# Antibody variants against a Neisseria GntR family regulator

The target is a GntR family transcriptional regulator from Neisseria, possibly a single domain of it.

Target sequence: MKEFPDLEKRLIMLEVAVQDLEDRSLADSFVLSWLLQRITRQEPTSIEQVRSFLQAQAKTFEPDSVQREHLESLLELVESAQELA

Starting antibody Fv, numbered sequentially along each chain: VH: EVQLQESGPSLVKPSQTLSLTCSVTGDFSGRRRWSWIRKFPGNKLEYMGYIALGDITVYHPSLKSRISITRDTSKNQYYLQLNSVTTEDTATYYCARGQMEYWGQGTSVTVSS VL: DIVLTQSPATLSVTPGDSVSLSCRASQSVGDYLHWYQQKSHESPRLLIKYADDLESGIPSRFSGSGSGTDFTLSINSVETEDFGMYFCQQSEDASRTFGGGTKLEIK

The predicted pose of the binder on its target:
Amino acid sequence: MKEFPDLEKRLIMLEVAVQDLEDRSLADSFVLSWLLQRITRQEPTSIEQVRSFLQAQAKTFEPDSVQREHLESLLELVESAQELA
Amino acid sequence: EVQLQESGPSLVKPSQTLSLTCSVTGDFSGRRRWSWIRKFPGNKLEYMGYIALGDITVYHPSLKSRISITRDTSKNQYYLQLNSVTTEDTATYYCARGQMEYWGQGTSVTVSS
Amino acid sequence: DIVLTQSPATLSVTPGDSVSLSCRASQSVGDYLHWYQQKSHESPRLLIKYADDLESGIPSRFSGSGSGTDFTLSINSVETEDFGMYFCQQSEDASRTFGGGTKLEIK
């Protein structure tokens, strides 16, 4: 029989793991933003190719899928980097 | 999913600062764009600006001198400050996420003496 | 600023009709053109992003087309819930300008 203390401990551990993954993902996004800004300044045609690629890839996934949601967030990252460069 | 709700004063005097809050329920991702939009009397929409990754902001060029968008991730909130308002700033103000696929319900602000 | 001109200003139709709404940009915006619907006393709703990408949850009777300066929103067989305002918006530059809108009303 599982007790409430065991379930609470597992929930806390999962929350820590999720936070760690979110922190890693955010760190990766900072690196991506830096690279995208550099590409925008040096190779403007290439940045449009990156944008078109992300848009096309997102369309291959179901509208409500986690993969499509994430690819659309990366598209927003590309667009923000273009505006900052 | 994500829900947004605007809050703040409904009446502001000319020359004062308009301050609004957008409270976000659900995923408040730092990677997404978090926007402010306003609708003037006569059905004219104006995109005001956004805050995104690293608290980087992008503003409409005509508002740059008097707009500020900030956020507090510990409260799941982001904010609009619009300085030196005039009666021409009377509008309904909306917060929105991303390519504006999620919108708040809007808050009406009147700038009047 | 990039100016978006929507035409017609008002479009009166009977439910079941098929209609097209025009948005013309003063300079090329590529495919950075998006469409929104706003009904009375509601917030705007995203319909189409990047000229032709139908947003999740939007009925398939809505479609978008165009690139560069000329864009069209099409509604195949208008339904009674479709009446309201329609706005295009560009995101090519930071002003992210909206068009003046087209009112779709019952004839």

Nothing here was measured: every structure and outcome is a computational prediction.

1. Does binding rise after light-chain Tyr32Arg/Asp53Glu? Yes, it is predicted to rise, and this variant becomes the baseline. In CDR-L1, Tyr32 hydrogen-bonds to target Glu48, Arg51 and Gln82 and lies against Glu79. Arginine keeps the Gln82 bond and forms a salt bridge with Glu48, although it leaves Glu79 and brings its positive charge near Arg51. In CDR-L2, Glu53 repeats the aspartate's contacts, including a salt bridge to target Arg68. The new charge pair may help, but the two edits are not tested separately.

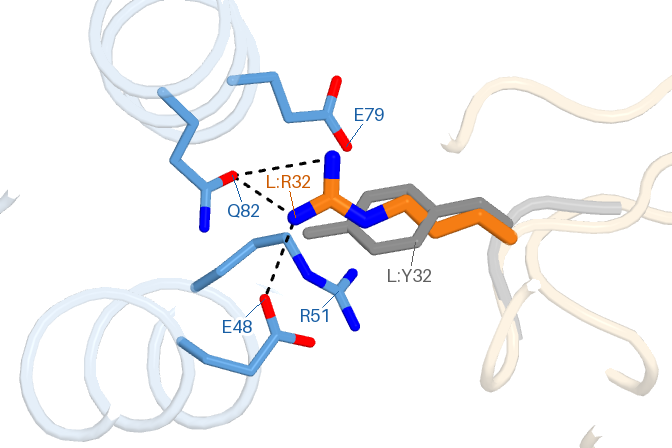
Light-chain Tyr32Arg, with the old side chain gray, the new one orange, and target Glu48, Arg51, Glu79 and Gln82 blue. Dashes in these pictures mark polar contacts in a single prediction; the discussion ignores those that don't recur across predictions.

2. Would you call light-chain Tyr50Arg/Glu53Thr a gain or a loss? Seemingly neither: the prediction is a wash, and the baseline stays. Tyr50, in CDR-L2, rests against target Gln55, Leu75 and Glu79 and hydrogen-bonds to Glu79. Arginine keeps the Gln55 and Leu75 contacts and trades Glu79 for a salt bridge with Glu72, while sitting near the like-charged Arg51. Thr53 gives up the bridge to target Arg68 but also removes a negative charge beside Glu72. These gains and losses may cancel.

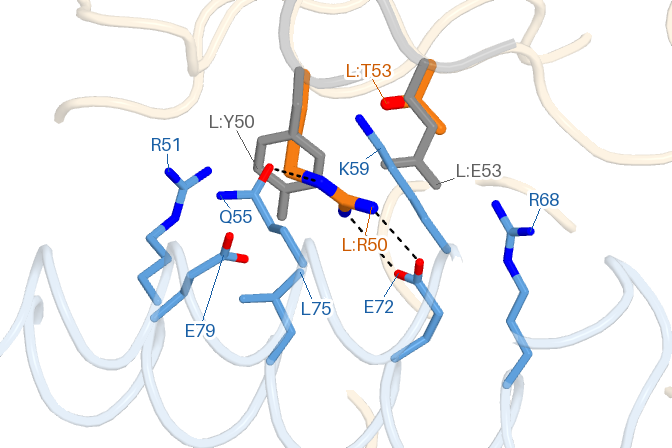
Light-chain Tyr50Arg/Glu53Thr with target Arg51, Gln55, Lys59, Arg68, Glu72, Leu75 and Glu79.

3. Imagine the baseline with heavy-chain Arg31Pro and light-chain Arg32Tyr/Ser91Gly. How would its affinity compare? Predicted affinity is roughly unchanged, so nothing is carried forward. Proline in CDR-H1 cannot make the arginine's hydrogen bonds to target Ser25, Ser29 and His70, and only grazes Ser73. Light-chain Tyr32 drops the Glu48 bridge but regains Glu79, while position 91 hardly reaches target Glu83 either way. Neither arginine appears indispensable in this combination.

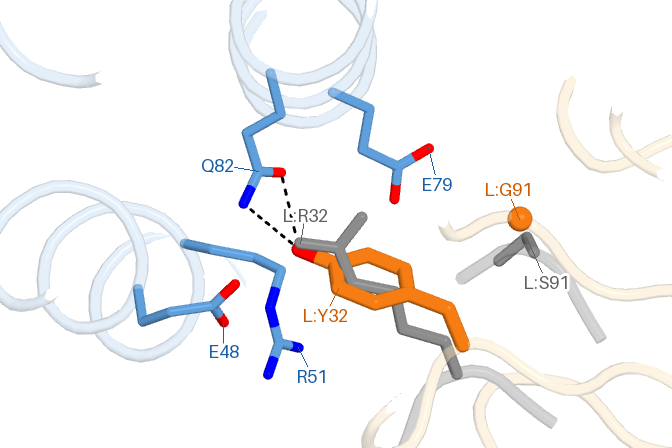
Light-chain Arg32Tyr/Ser91Gly with target Glu48, Arg51, Glu79 and Gln82.

4. True or false: heavy-chain Arg32Asn with light-chain Arg32Asn would boost affinity? False; predicted affinity drops sharply, and the variant is discarded. Heavy-chain Arg32, in CDR-H1, normally bonds to the backbone of target Glu69, lies along Glu72 and Ser73, and pairs with Glu76. Light-chain Arg32 pairs with Glu48. Short, neutral asparagines can form neither salt bridge, which may explain the drop. The variant cannot be placed reliably on the target, so its contacts are unknown.

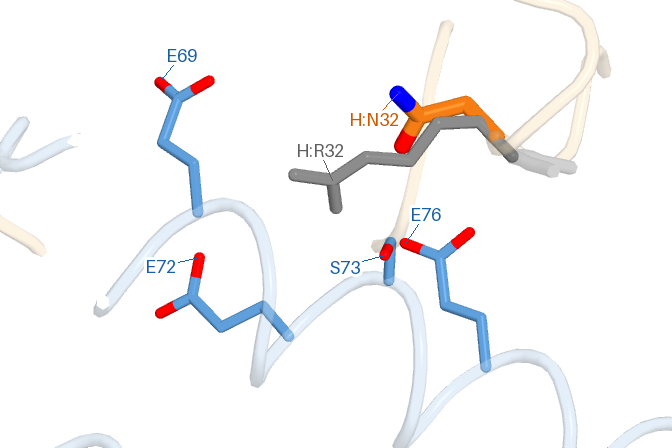
Heavy-chain Arg32Asn, laid onto the baseline pose, with target Glu69, Glu72, Ser73 and Glu76.

5. What happens to binding with heavy-chain Glu101Asp and light-chain Glu53Asp? It is predicted to stay level, and the baseline is kept. Shortening the CDR-H3 acid at 101 withdraws it from target Glu76, a like charge, without evident benefit. Light-chain Asp53 touches target Lys59 and pairs with Arg68 just as glutamate does, suggesting that either acid serves here.

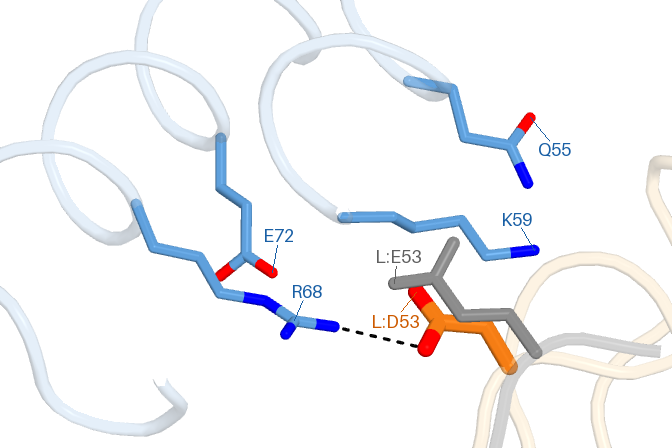
Light-chain Glu53Asp with target Gln55, Lys59, Arg68 and Glu72.

6. Does binding rise after heavy-chain Gly54Ala and light-chain Glu53Arg? No, it falls in the model, and both edits are dropped. The antibody docks differently. In CDR-H2, where glycine only brushes target Phe30, alanine presses against Ser29 and Phe30. Light-chain Arg53 leaves the positively charged Lys59 and Arg68 of the target for Glu62 and Pro63. Either the added bulk or the reversed charge could be displacing the antibody.

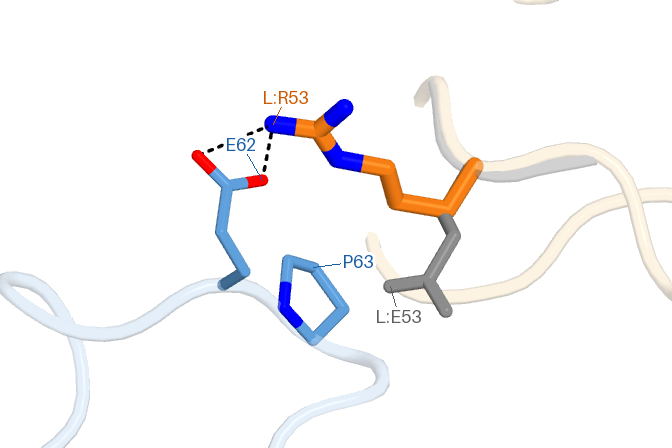
Light-chain Glu53Arg with target Glu62 and Pro63, the baseline antibody laid onto the variant's pose.

7. Is light-chain Tyr50Thr/Arg96Met a gain or a loss, in your view? A predicted loss, so the baseline stands. Threonine scarcely reaches target Arg51 and Gln55, abandoning the ring's contacts with Leu75 and Glu79. In CDR-L3, uncharged methionine cannot keep the salt bridge from Arg96 to target Glu83. Light-chain Asp52 also loses its bridge to target Lys59. Both edits remove interactions, and either could be responsible.

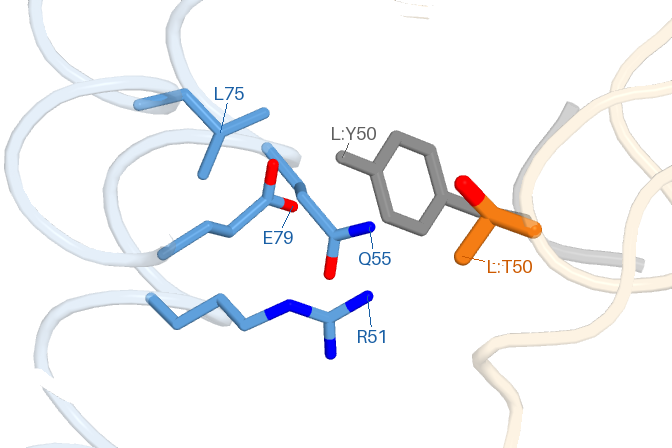
Light-chain Tyr50Thr with target Arg51, Gln55, Leu75 and Glu79.

8. Picture a version differing only by heavy-chain Arg31Ser/Tyr50Asn. How would it compare? Its predicted affinity is lower, and it is set aside. Serine loses the arginine's hydrogen bonds and only skims target Leu26, Ser29 and Leu77. Tyr50, in CDR-H2, hydrogen-bonds to target Ser80 and Glu83, whereas asparagine makes no lasting contact. Heavy-chain Arg33 shifts from target Glu79 to those vacated partners. Since proline was tolerated at 31, the missing tyrosine is the likelier cause.

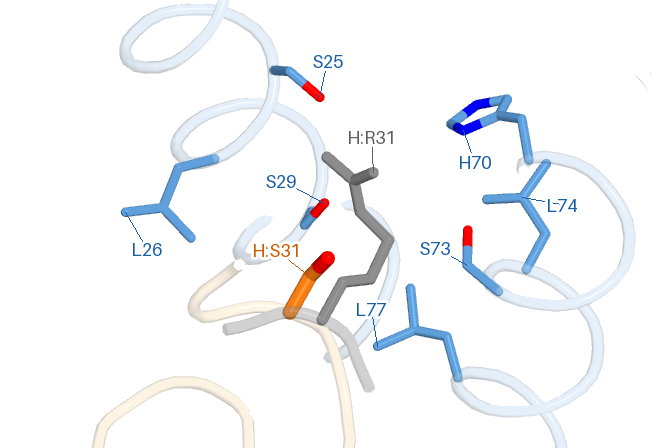
Heavy-chain Arg31Ser with target Ser25, Leu26, Ser29, His70, Ser73 and Leu77.

9. Is it true that heavy-chain Arg31Asn/Arg32Lys would boost affinity? No; computed affinity stays level, as does the baseline. Asn31 keeps a hydrogen bond to target Ser29 and nestles against Ser73 and Leu77. Lys32 loses the bond to the backbone of target Glu69 but preserves the salt bridge with Glu76. A positive charge at heavy-chain 32 may therefore matter more than arginine's particular shape.

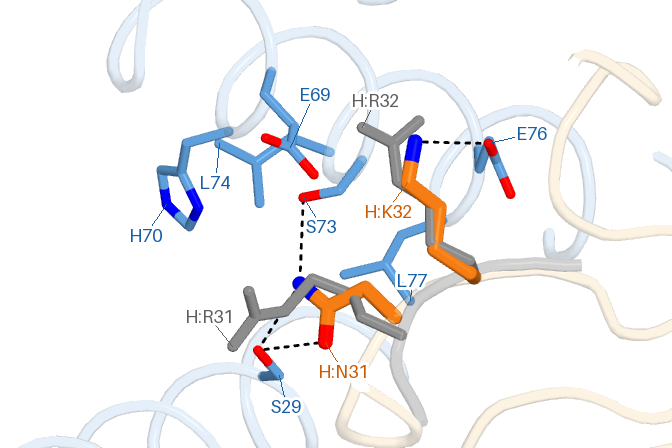
Heavy-chain Arg31Asn/Arg32Lys with target Ser29, Glu69, Ser73, Glu76 and Leu77.

10. What happens when the antibody carries heavy-chain Ser29Asp/Gly30Pro? Binding is predicted to improve, and both edits enter the baseline. Neither original CDR-H1 residue holds a steady contact, and the replacements only graze the target, aspartate at Ser73 and proline at Leu26. The contacts do not explain the gain. Replacing flexible glycine with proline might steady the loop that carries heavy-chain Arg32, but that is conjecture.

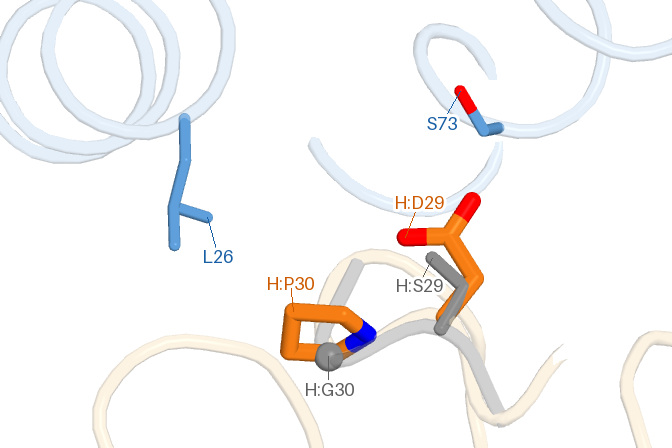
Heavy-chain Ser29Asp/Gly30Pro with target Leu26 and Ser73.

11. Does binding rise after heavy-chain Arg31His/Arg32Leu and light-chain Lys49Arg? No, it is predicted to fall steeply, and the baseline holds. His31 keeps the hydrogen bond to target Ser29 but not Ser25. Leu32 lies against target Ser73 and Glu76 without the arginine's salt bridges to Glu69 and Glu76, and heavy-chain Arg97 loses its own bridge to Glu69. Light-chain Arg49, in the framework, pairs with target Glu72 as lysine does. Putting a nonpolar side chain on this acidic patch is the most plausible cost.

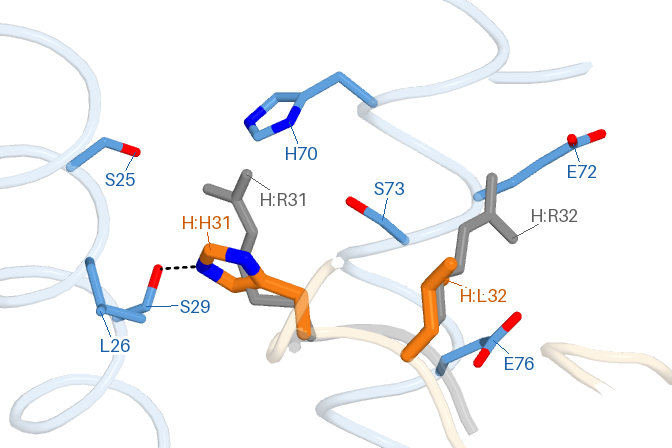
Heavy-chain Arg31His/Arg32Leu with target Ser25, Ser29, Glu72, Ser73 and Glu76.

12. Would you expect a gain or a loss from heavy-chain Arg33Gln/Ile56Ala and light-chain Glu53Asp? A predicted gain, and all three edits join the baseline. Gln33, in CDR-H1, keeps its backbone hydrogen bond to target Glu76 and exchanges a salt bridge with Glu79 for a hydrogen bond to Ser80, which heavy-chain Tyr50 gives up. Ala56, in CDR-H2, still touches target Leu84 despite its smaller size. Light-chain Asp53 pairs with target Arg68, where glutamate had turned to Gln55 and Lys59, and neighboring Asp52 regains its bridge to Lys59. No single edit can be credited.

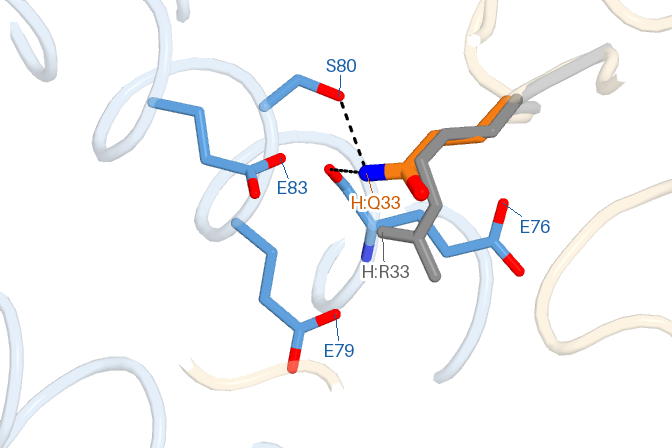
Heavy-chain Arg33Gln with target Glu76, Glu79, Ser80 and Glu83.

13. Suppose the only changes are heavy-chain Arg32Glu/Gly54Ser. How would affinity compare? It is far lower in the model, so neither edit is kept. Glu32 replaces salt bridges to target Glu69 and Glu76 with a negative charge beside Glu76, and heavy-chain Arg97 again lets go of Glu69. Ser54, like glycine, makes only glancing contact with target Phe30. Charge repulsion is the likely explanation, consistent with the other variants at heavy-chain 32.

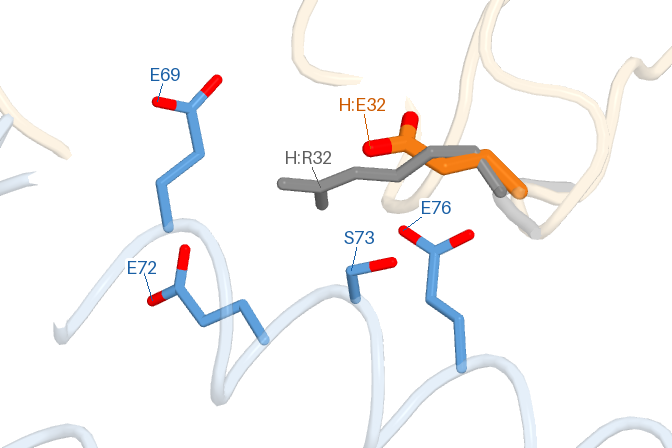
Heavy-chain Arg32Glu with target Glu69, Glu72, Ser73 and Glu76.

14. True or false: heavy-chain Asp29Tyr with light-chain Asp93Ile would raise affinity? False; predicted affinity goes down, and the baseline remains. Both positions lie at the rim. Tyr29 brushes target Glu69 instead of Ser73, and CDR-L3 position 93 stays on the fringe of Glu83. Heavy-chain Tyr50 and Val58 lose their close contact with target Glu83, so the effect may be indirect. The edited residues' own contacts do not account for it.

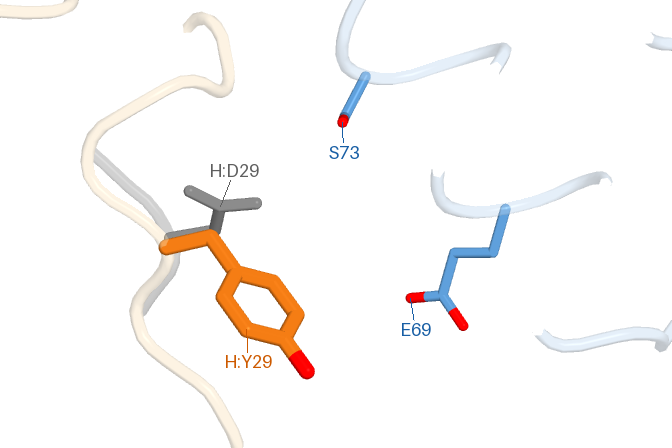
Heavy-chain Asp29Tyr with target Glu69 and Ser73.

15. What becomes of binding with heavy-chain Gly54Leu and light-chain Asp53Tyr? It is predicted to deteriorate greatly, and the variant is dropped. Leucine lodges against target Phe30 and Ser33, while tyrosine leaves Lys59 and Arg68 for Pro63 and Asp64. As in variant 6, which changes the same positions, the antibody adopts another pose. The fresh contacts may simply reflect larger side chains that the original arrangement cannot accommodate.

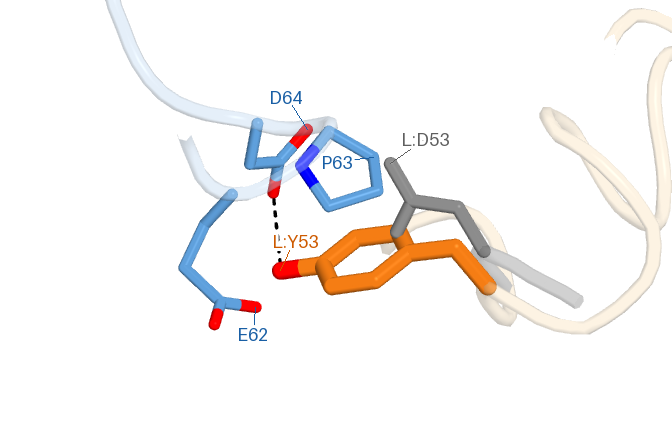
Light-chain Asp53Tyr with target Glu62, Pro63 and Asp64, the baseline antibody laid onto the variant's pose.

16. Does binding rise after heavy-chain Gly54Asn and light-chain Lys49Ala? No, the prediction falls a long way, and the baseline is unchanged. Alanine removes the charge that pairs Lys49 with target Glu72, and asparagine adds a side chain near target Phe30. Either could hurt, but no trustworthy pose emerges to show what the new residues do.

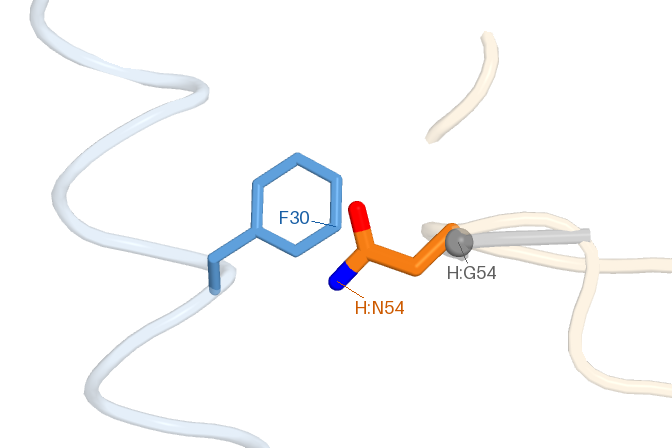
Heavy-chain Gly54Asn, laid onto the baseline pose, with target Phe30.

17. Is heavy-chain Arg31Ile/Gln33Arg a gain or a loss? A large predicted loss, so it is not adopted. Isoleucine gives up the hydrogen bond to target Ser25 and settles against Ser73 and Leu77. Arg33 recovers its bridge to target Glu79 at the expense of the Ser80 bond. Elsewhere, heavy-chain Val58 parts from target Glu83, and light-chain Tyr50 from Gln55. Earlier baselines carry Arg33 and tolerate other residues at 31, so these local changes do not readily explain so large a drop.

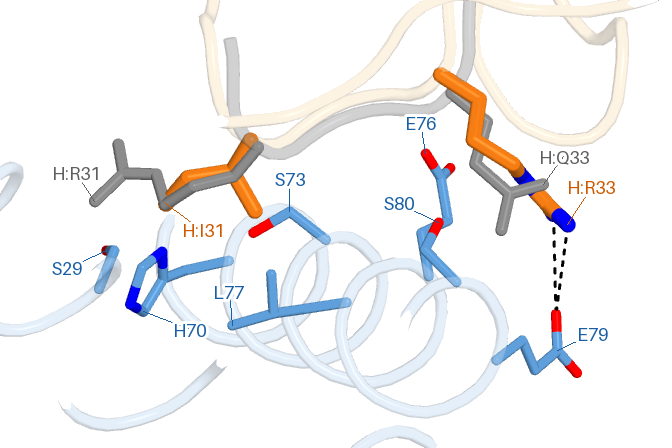
Heavy-chain Arg31Ile/Gln33Arg with target Ser29, Ser73, Glu76, Leu77, Glu79 and Ser80.

18. Imagine the baseline with heavy-chain Tyr50Leu/Gln99Arg and light-chain Tyr50Gln. How would it compare? Predicted affinity is much lower, and the baseline is retained. Heavy-chain Leu50 loses the tyrosine's hold on target Ser80 and Glu83, and Val58 comes away from Glu83 and Leu84. Light-chain Gln50 keeps the hydrogen bond to target Glu79 but no longer covers Gln55 and Leu75. In CDR-H3, where glutamine only skims target Glu76, Arg99 bridges to Glu72 and Glu79 while approaching the like-charged Arg51. Those bridges apparently cannot offset the loss of both rings.

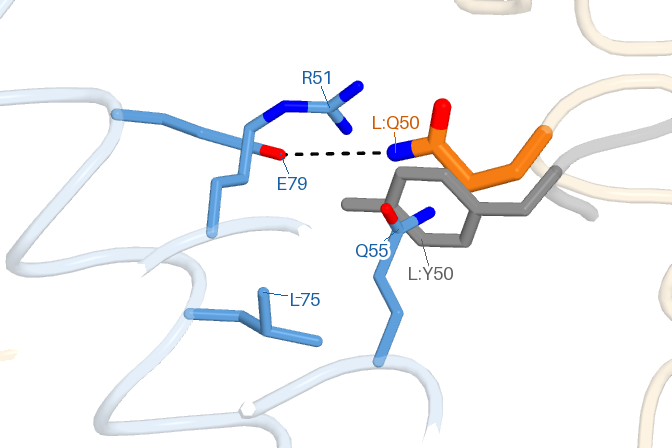
Light-chain Tyr50Gln with target Arg51, Gln55, Leu75 and Glu79.

The best design overall is variant 12, with a confidently modelled interface and far better predicted binding than the start. It carries heavy-chain Ser29Asp/Gly30Pro/Arg33Gln/Ile56Ala and light-chain Tyr32Arg, with light-chain 53 back at its original aspartate.

Final sequence: VH: EVQLQESGPSLVKPSQTLSLTCSVTGDFDPRRQWSWIRKFPGNKLEYMGYIALGDATVYHPSLKSRISITRDTSKNQYYLQLNSVTTEDTATYYCARGQMEYWGQGTSVTVSS VL: DIVLTQSPATLSVTPGDSVSLSCRASQSVGDRLHWYQQKSHESPRLLIKYADDLESGIPSRFSGSGSGTDFTLSINSVETEDFGMYFCQQSEDASRTFGGGTKLEIK

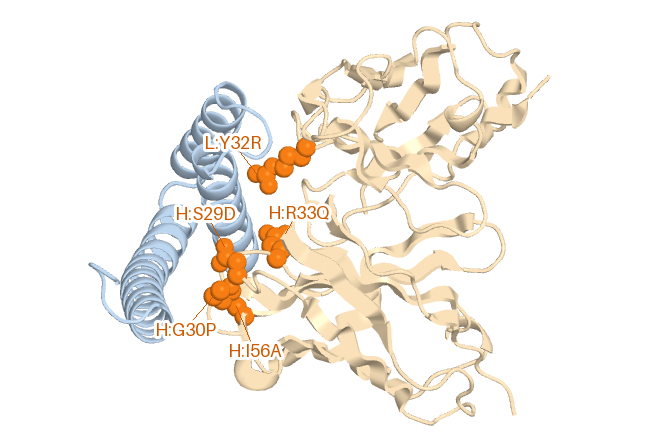
The whole final complex, with the target pale blue, the antibody pale orange, and side chains that differ from the start shown as orange spheres.

What does this target want from a binder? Because every variant combines edits, the answer is an inference. The predictions most consistently favor a positive side chain at heavy-chain 32, either arginine or lysine, facing the acidic patch of target Glu69 and Glu76. They also favor keeping the surrounding charge pairs: heavy-chain Arg97 with target Glu69, light-chain Lys49 with Glu72, light-chain Arg96 with Glu83, and light-chain Asp52 and Asp53 with Lys59 and Arg68. Light-chain Arg32 meets target Glu48, though tyrosine can also serve there.

The predictions further favor heavy-chain Tyr50 against target Ser80 and Glu83, and a side chain at light-chain 50 large enough to cover Gln55 and Leu75, as tyrosine and arginine do. Heavy-chain Leu53, never varied, supplies nonpolar contact with target Phe30 and Leu77. The favored heavy-chain loops pair Asp29 with Pro30, and Gln33 with Ala56, while position 31 accepts arginine, asparagine or proline in the combinations tried.

On the same predicted evidence, avoid a neutral or acidic residue at heavy-chain 32, shrinking either Tyr50, and arginine or tyrosine at light-chain 53. Heavy-chain Gly54 is best left alone, since every variant that replaces it fares worse, although always alongside another suspect edit.